# A nanobody interface with an ACB domain-containing protein

The target was an ACB domain-containing protein.

Target sequence: MSEEISAQLKNEFNETSELAKSLPIGVTNQEKLQLYAHFKQANEGDINTDRPGMMDFAGKAKWDEWNKLKGMSKQAAMEKYIQVYKDLKAKYVKD

Starting nanobody, numbered sequentially: QVQLVESGGGSVQAGGSLRLSCAASGYTGRIDAIGWFRQAPGKEREGVAALFTALGTTYYADSVKGRFTVSLDNAKNTVYLQMNSLKPEDTALYYCAAVILKIDGFEITPTYYYWGQGTQVTVSA

Predicted starting complex, target first:
Amino acid sequence: MSEEISAQLKNEFNETSELAKSLPIGVTNQEKLQLYAHFKQANEGDINTDRPGMMDFAGKAKWDEWNKLKGMSKQAAMEKYIQVYKDLKAKYVKD
Amino acid sequence: QVQLVESGGGSVQAGGSLRLSCAASGYTGRIDAIGWFRQAPGKEREGVAALFTALGTTYYADSVKGRFTVSLDNAKNTVYLQMNSLKPEDTALYYCAAVILKIDGFEITPTYYYWGQGTQVTVSA
């Protein structure tokens, strides 16, 4: 059974992902990893790769954050991604 | 451009301790993580320990767990590697790398690593 996701949600998700590229330097690694994890869950569903080794500790952190979202539907992940972005925009972007 | 300066290396007998420092400068944004790596003569480089600055999450290689501790002094923008119970096998050039995570909408890509020059640690039997 595949998820049914509205065109409106898909369009907002895609637009939001483009806007996220312009978030300012002040965004923390924790906040960056939250965007990443929800983006991966939204597009790919549950993580399906092995955890990276110590030579790639940035990849380990990315893996760990995505793994925490295991079981979240693609629709829910899209909604969360958009909300995380909106919260970050409100926190870091004036105007 | 990020500049990293390692210090604190030296010679010590087995069982001893050393504290390495990695001071970062020349970057006006946020460094997301700092990792410690080492390379012994004739061996491949290996990851030793890492710390993510905002969350404080740490990672350790199995060979150093329980003996090494990574920590951050935000006021000095400096990451430390406390090395206890040193063994001759820990002899290596130790260096740090700073990691910048850049959001590109669909992934944290690119991930940039910036490397220091290294500090020698020598552990005699």
């Amino acid at each position: 059974m595949s998820e049914e996701i509205s065109a409106q949600l898909k369009n907002e998700f895609n637009e939001t992902s483009e806007l996220a590229k312009s978030l300012p330097i002040g965004v923390t690694n924790q906040e960056k990893l939250q965007l990443y994890a929800h983006f991966k869950q939204a597009n790919e569903g549950d993580i399906n790769t092995d955890r990276p080794g110590m030579m790639d500790f940035a990849g380990k952190a990315k893996w760990d954050e995505w793994n925490k979202l295991k079981g979240m539907s693609k629709q829910a992940a899209m909604e969360k991604y958009i909300q995380v972005y909106k919260d970050l925009k409100a926190k870091y972007v004036k105007d | 451009q990020v500049q990293l300066v390692e210090s604190g290396g030296g010679s010590v007998q087995a069982g001893g301790s050393l504290r390495l420092s990695c001071a970062a400068s020349g970057y006006t944004g946020r460094i997301d993580a700092i990792g410690w790596f080492r390379q012994a003569p004739g061996k491949e480089r290996e990851g030793v320990a890492a710390l993510f600055t905002a969350l404080g999450t740490t990672y350790y290689a199995d060979s150093v767990k329980g003996r090494f501790t990574v920590s951050l002094d935000n006021a000095k923008n400096t990451v430390y590697l406390q090395m206890n119970s040193l063994k001759p096998e820990d002899t290596a050039l130790y260096y740090c790398a700073a990691v910048i995570l850049k959001i590109d909408g669909f992934e944290i890509t690119p991930t940039y690593y910036y490397w220091g020059q290294g500090t020698q640690v020598t552990v005699s039997a």

Every structure and outcome here reflects a computational prediction, not a laboratory measurement.

## CDR2 and the neighbouring loops

The first candidate was p.Arg30Met+p.Gly35Arg+p.Phe52Trp+p.Gly105Arg. Binder Arg30 had contacted target Gly26 and Thr28, Gly35 had grazed target Phe57, Phe52 had covered target Asn29, Phe57 and Ala61, and the Gly105 backbone had hydrogen-bonded to target Tyr81. In terms of binding, the edits presumably made the nanobody far inferior to the running best, the starting design. No reliable pose emerged; arginines replacing glycines may have crowded the interface.

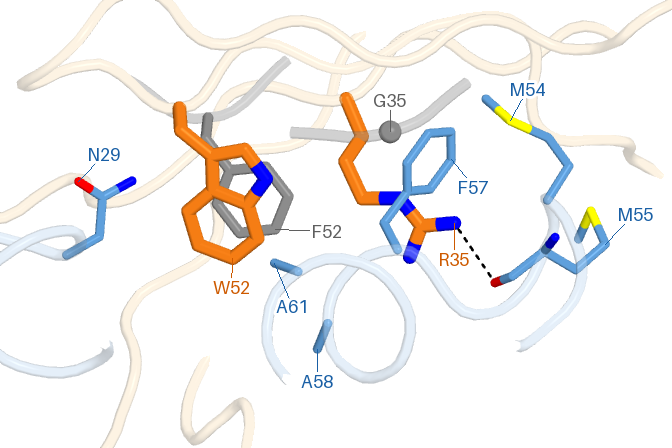
Edits p.Phe52Trp+p.Gly35Arg near target Asn29, Phe57 and Ala61, with old side chains gray, new ones orange and target residues blue. Throughout, dashed lines are the polar contacts of just the one model drawn; the text counts only contacts that most of the models share.

In p.Phe52Tyr+p.Leu55Phe+p.Phe106Tyr, binder Phe52 changed alongside Leu55, which had rested on target Gln30, and Phe106, which had met target Phe39. Basically, this pushed predicted binding sharply downward. The complex was too uncertain for contacts to explain why.

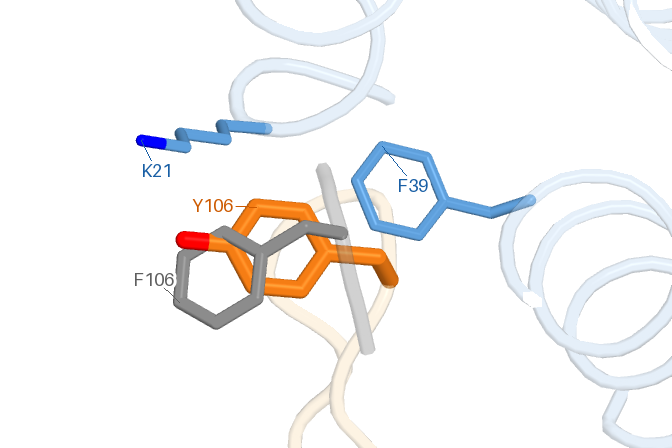
Edit p.Phe106Tyr beside target Lys21 and Phe39.

Candidate p.Phe52Ile+p.Asp104Lys+p.Glu107Leu replaced the binder's Phe52 ring and two acids, which had brushed target Lys21 and target Tyr36, Lys40 and Lys62, respectively. This form was predicted to grip far less tightly. Its placement was unresolved, but losing negative charge near lysines plausibly hurt.

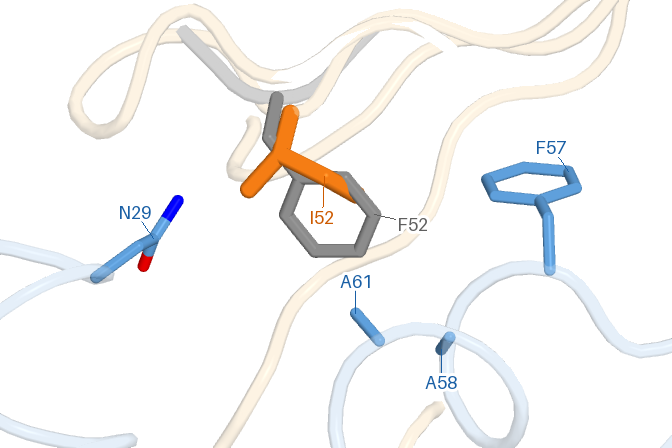
Edit p.Phe52Ile among target Asn29, Phe57, Ala58 and Ala61.

With p.Arg30Ser+p.Phe52Tyr+p.Ala54Thr+p.Tyr113Leu, binder Arg30 and Phe52 changed along with Ala54, which had touched target Thr28, and Tyr113, which had leaned on target Phe57. Modelled binding was much inferior to the running best. There was no dependable pose, perhaps because packing around both Thr28 and Phe57 of the target was disturbed.

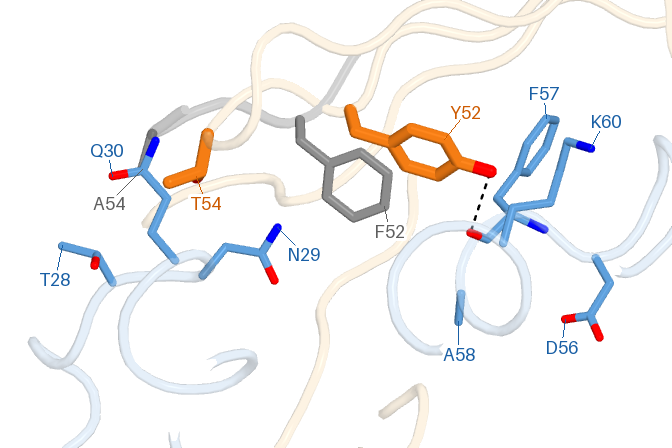
Edits p.Phe52Tyr+p.Ala54Thr near target Thr28, Asn29 and Phe57.

Next, p.Ala54Arg+p.Leu55Ile+p.Tyr59Arg+p.Phe106Tyr took in binder Tyr59, which had lain against target Met54, Lys60 and Ala61 and hydrogen-bonded to target Asp64. The edits drove expected binding steeply downward. No clear arrangement emerged, though an arginine beside target Lys60 could have traded ring packing for repulsion.

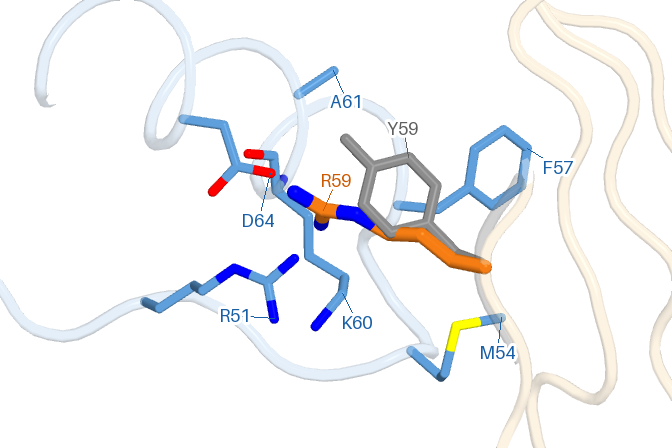
Edit p.Tyr59Arg, laid onto the earlier pose, near target Met54, Lys60 and Asp64.

Candidate p.Ala54Pro+p.Leu101Ile+p.Asp104His+p.Phe106Tyr included binder Leu101, which had touched target Leu33 and made a backbone hydrogen bond to target Lys32. This form was computed to hold much more loosely. It could not be placed reliably; proline and beta-branched isoleucine may have constrained the loops unfavorably.

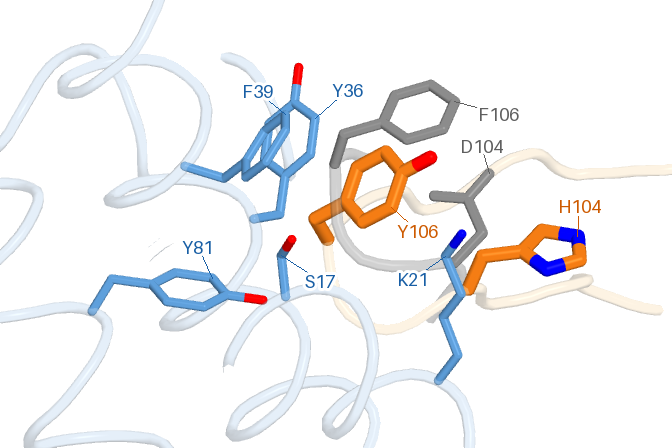
Edits p.Phe106Tyr+p.Asp104His near target Lys21, Phe39 and Tyr81.

In p.Ala50Gly+p.Phe52Tyr+p.Gly105Leu, binder Ala50 and Phe52 had both contacted target Phe57, while Gly105 had bonded to target Tyr81. For binding, the result was presumably far inferior to the running best. The pose was uncertain, but losing a methyl and adding a hydroxyl could have spoiled the nonpolar surroundings of target Phe57.

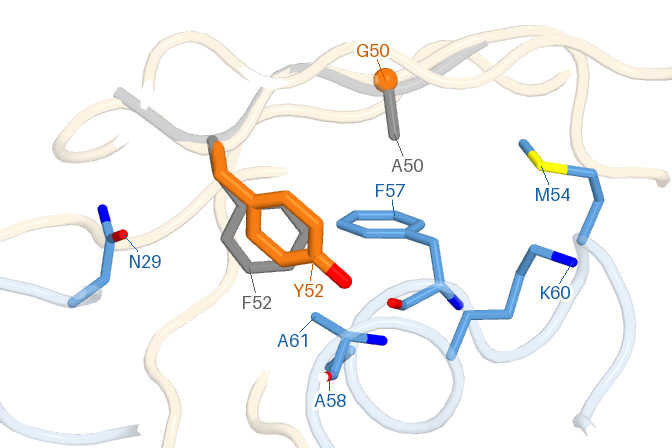
Edits p.Phe52Tyr+p.Ala50Gly, laid onto the earlier pose, around target Phe57 and Ala61.

Candidate p.Ala54Lys+p.Tyr59Trp+p.Val99Met+p.Glu107Met revisited binder positions 54, 59 and 107 and added Val99, another partner of target Phe57. Basically, it sent predicted binding far downward. Without a trustworthy structure, crowding by the larger side chains was only a guess.

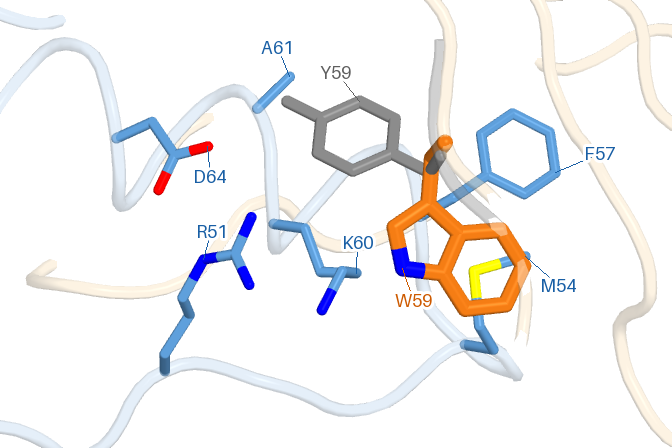
Edit p.Tyr59Trp, laid onto the earlier pose, beside target Met54, Lys60 and Asp64.

Then p.Ala54Tyr+p.Leu101Ile+p.Gly105Lys replaced binder residues that had met target Thr28, Lys32, Leu33 and Tyr81. This form was expected to grip far less tightly. No convincing complex emerged; the binder's CDR3 may have needed glycine's backbone freedom at 105.

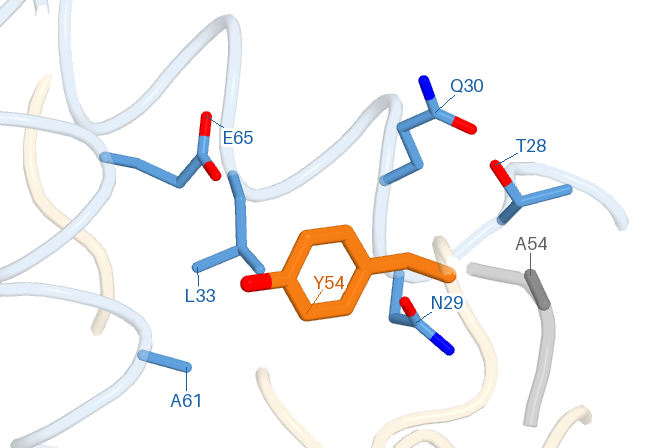
Edit p.Ala54Tyr, laid onto the earlier pose, near target Thr28, Asn29 and Gln30.

## CDR3 along the target helices

Candidate p.Ala54Thr+p.Ile103Phe+p.Phe106Tyr altered the binder's partners for target Thr28 and Phe39, plus Ile103, which had nestled among target Ala20, Leu23, Lys32 and Leu35. In terms of binding, it was presumably superior, and it became the running best.

Binder Thr54 stayed on target Thr28, Phe103 lay against target Lys32 and Leu35, and Tyr106 reached target Lys21 as well as Phe39. Elsewhere, binder Tyr112 gained a hydrogen bond to target Asp56 and Arg30 shifted its contacts, while some hydrogen bonding to target Asn29 was lost. The rings may have suited the lysines' nonpolar stems, but no edit was isolated, and Thr54 and Tyr106 had both appeared in losing binders.

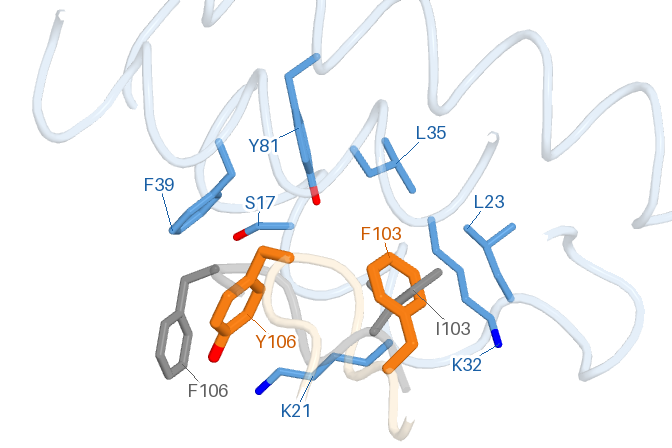
Edits p.Ile103Phe+p.Phe106Tyr among target Lys21, Lys32, Leu35 and Phe39.

On that background came p.Phe52Leu+p.Leu55Phe+p.Leu101Phe+p.Thr111Val. Binder Phe52 had contacted target Phe57 and Ala61, and Leu55 target Gln30. Binder Leu101 by then only skimmed target Asn29, Lys32 and Ala58, and binder Thr111 had no lasting partner. The edits pushed predicted binding upward, and all were carried forward.

Binder Phe101 packed against target Asn29, Leu33 and Ala58, its backbone bonding to target Lys32. Binder Leu52 retained only target Ala61, Phe55 kept target Gln30, and Val111 remained unengaged. Binder Tyr112 gained packing with target Ala58, while Tyr59 lost its bond to target Asp64. Fuller packing at 101 was a plausible, though unisolated, reason for the gain.

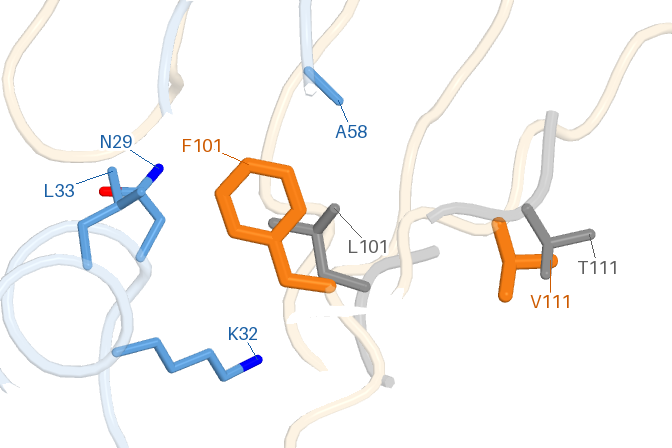
Edits p.Leu101Phe+p.Thr111Val with target Asn29, Lys32, Leu33 and Ala58.

## Around target Phe57, Lys32 and Lys62

In p.Gly35Glu+p.Tyr59His+p.Val99Leu+p.Gly105Lys, binder Gly35 and Val99 had bordered target Phe57, Tyr59 had covered target Met54, Lys60 and Ala61, and Gly105 had bonded to target Tyr81. This form was modelled as gripping far less tightly than the new running best. Its pose was unresolved; added charge and bulk near target Phe57 may have been costly.

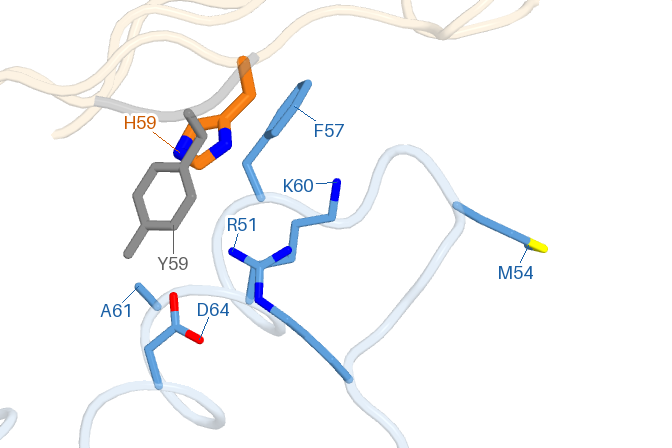
Edit p.Tyr59His near target Met54, Lys60, Ala61 and Asp64.

Candidate p.Arg30Ser+p.Asp104Glu+p.Ile108Leu+p.Tyr112Lys revisited binder Arg30 and Asp104. Binder Ile108 had spanned target Lys32, Leu33, Tyr36 and Lys62, while Tyr112 had hydrogen-bonded to target Asp56, Phe57 and Ala58. Predicted binding was far inferior to the running best.

Binder Ser30 and Lys112 made no persistent contacts, Glu104 grazed target Lys21, and Leu108 lost packing against target Tyr36 and Lys62. Binder Phe101 also loosened from target Asn29 and Lys32. These scattered losses probably added up.

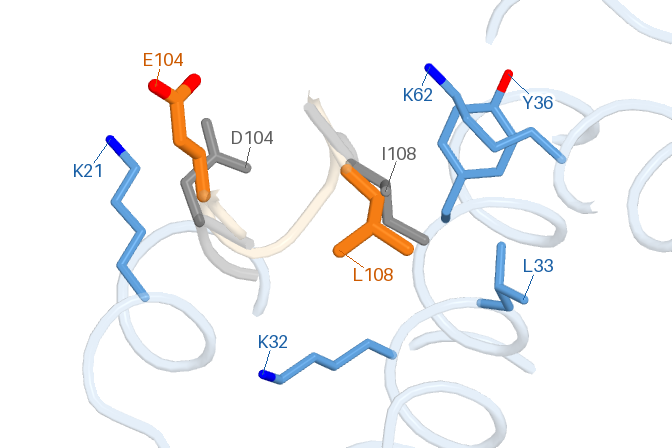
Edits p.Ile108Leu+p.Asp104Glu near target Lys21, Tyr36 and Lys62.

With p.Gly29Ser+p.Leu52Tyr+p.Ile108Leu, binder Ile108 changed again, alongside the unengaged Gly29 and Leu52, which had touched target Ala61. Basically, this pushed computed binding sharply downward.

Binder Ser29 stayed free, Leu108 kept isoleucine's contacts this time, and Tyr52 added a hydrogen bond to the target's Phe57 backbone. However, binder Asp32 lost its salt bridge to target Lys32 and its backbone bond to target Asn29, and binder Thr54 moved from target Thr28 to Gln30. The new bond seemingly could not offset that rearrangement.

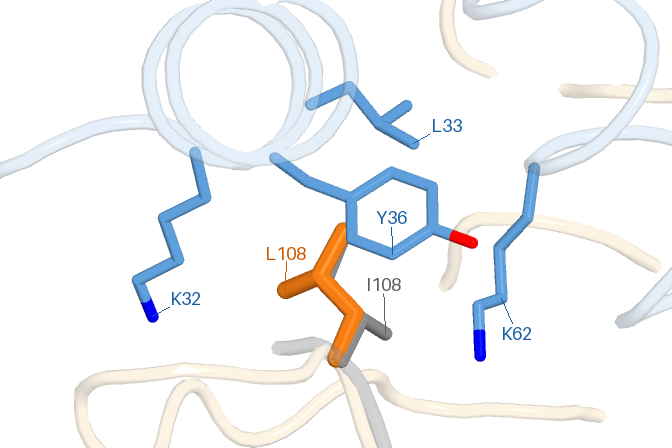
Edit p.Ile108Leu among target Lys32, Leu33, Tyr36 and Lys62.

In p.Ile34Glu+p.Val99Ala+p.Phe101Tyr+p.Pro110Asn, binder Ile34 had grazed target Phe57 and Val99 had pressed against it, while binder Phe101 and Pro110 had met target Ala58. This form was predicted to hold far more weakly. No reliable geometry emerged, but smaller or more polar residues likely suited this nonpolar patch poorly.

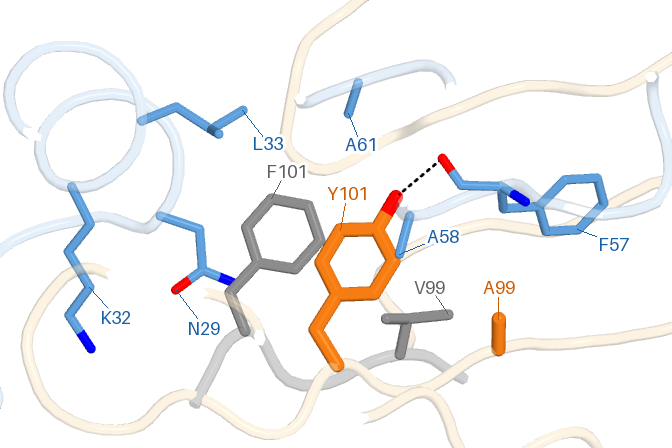
Edits p.Phe101Tyr+p.Val99Ala near target Leu33, Phe57 and Ala58.

Candidate p.Asp32Asn+p.Phe103Lys+p.Gly105Glu+p.Ile108Lys changed the binder's acid and two hydrophobic residues contacting target Lys32, plus the glycine at target Tyr81. In binding terms, it was presumably far inferior to the running best. The pose was indeterminate, but removing a salt bridge and setting lysines beside target Lys32 and Lys62 probably caused repulsion.

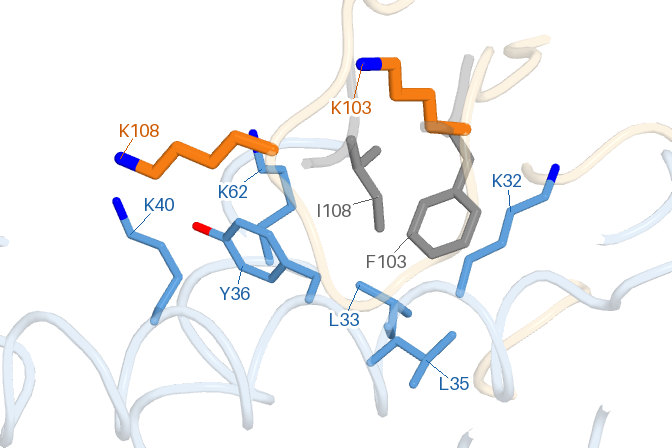
Edits p.Ile108Lys+p.Phe103Lys, laid onto the earlier pose, near target Lys32, Leu35 and Lys62.

## The whole interface

The overall best carried p.Phe52Leu+p.Ala54Thr+p.Leu55Phe+p.Leu101Phe+p.Ile103Phe+p.Phe106Tyr+p.Thr111Val. Its interface was confidently modelled, and its predicted binding was far better than the start's.

Final sequence: QVQLVESGGGSVQAGGSLRLSCAASGYTGRIDAIGWFRQAPGKEREGVAALLTTFGTTYYADSVKGRFTVSLDNAKNTVYLQMNSLKPEDTALYYCAAVIFKFDGYEITPVYYYWGQGTQVTVSA

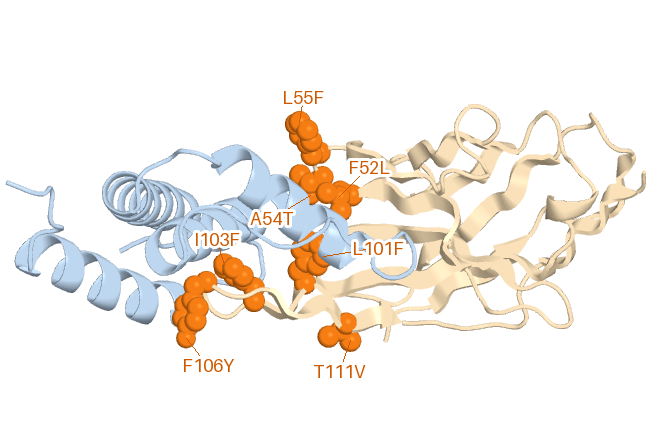
The final complex, with the target pale blue, the binder pale orange and side chains that differ from the start as orange spheres.

The predictions favored a nonpolar cradle for target Phe57, built from binder Ala33, Phe37, Ala50 and Val99 and edged by Tyr112, with Leu52 and Tyr59 against target Ala61. Along the target helices, they favored aromatic rings at binder positions 101, 103 and 106, together with Ile108. Polar anchors linked binder Arg30 to target Gly26, Asp32 to target Lys32, Gly105 to target Tyr81, Glu107 to target Lys62, and Tyr112 to target Asp56.

They disfavored combinations that replaced binder Gly105, Tyr59, Val99 or Ile108, put tyrosine, tryptophan or isoleucine at binder position 52, introduced charge beside target Phe57, or added positive charge near the target's lysines. Because edits always came in groups, each single-position preference remained an inference.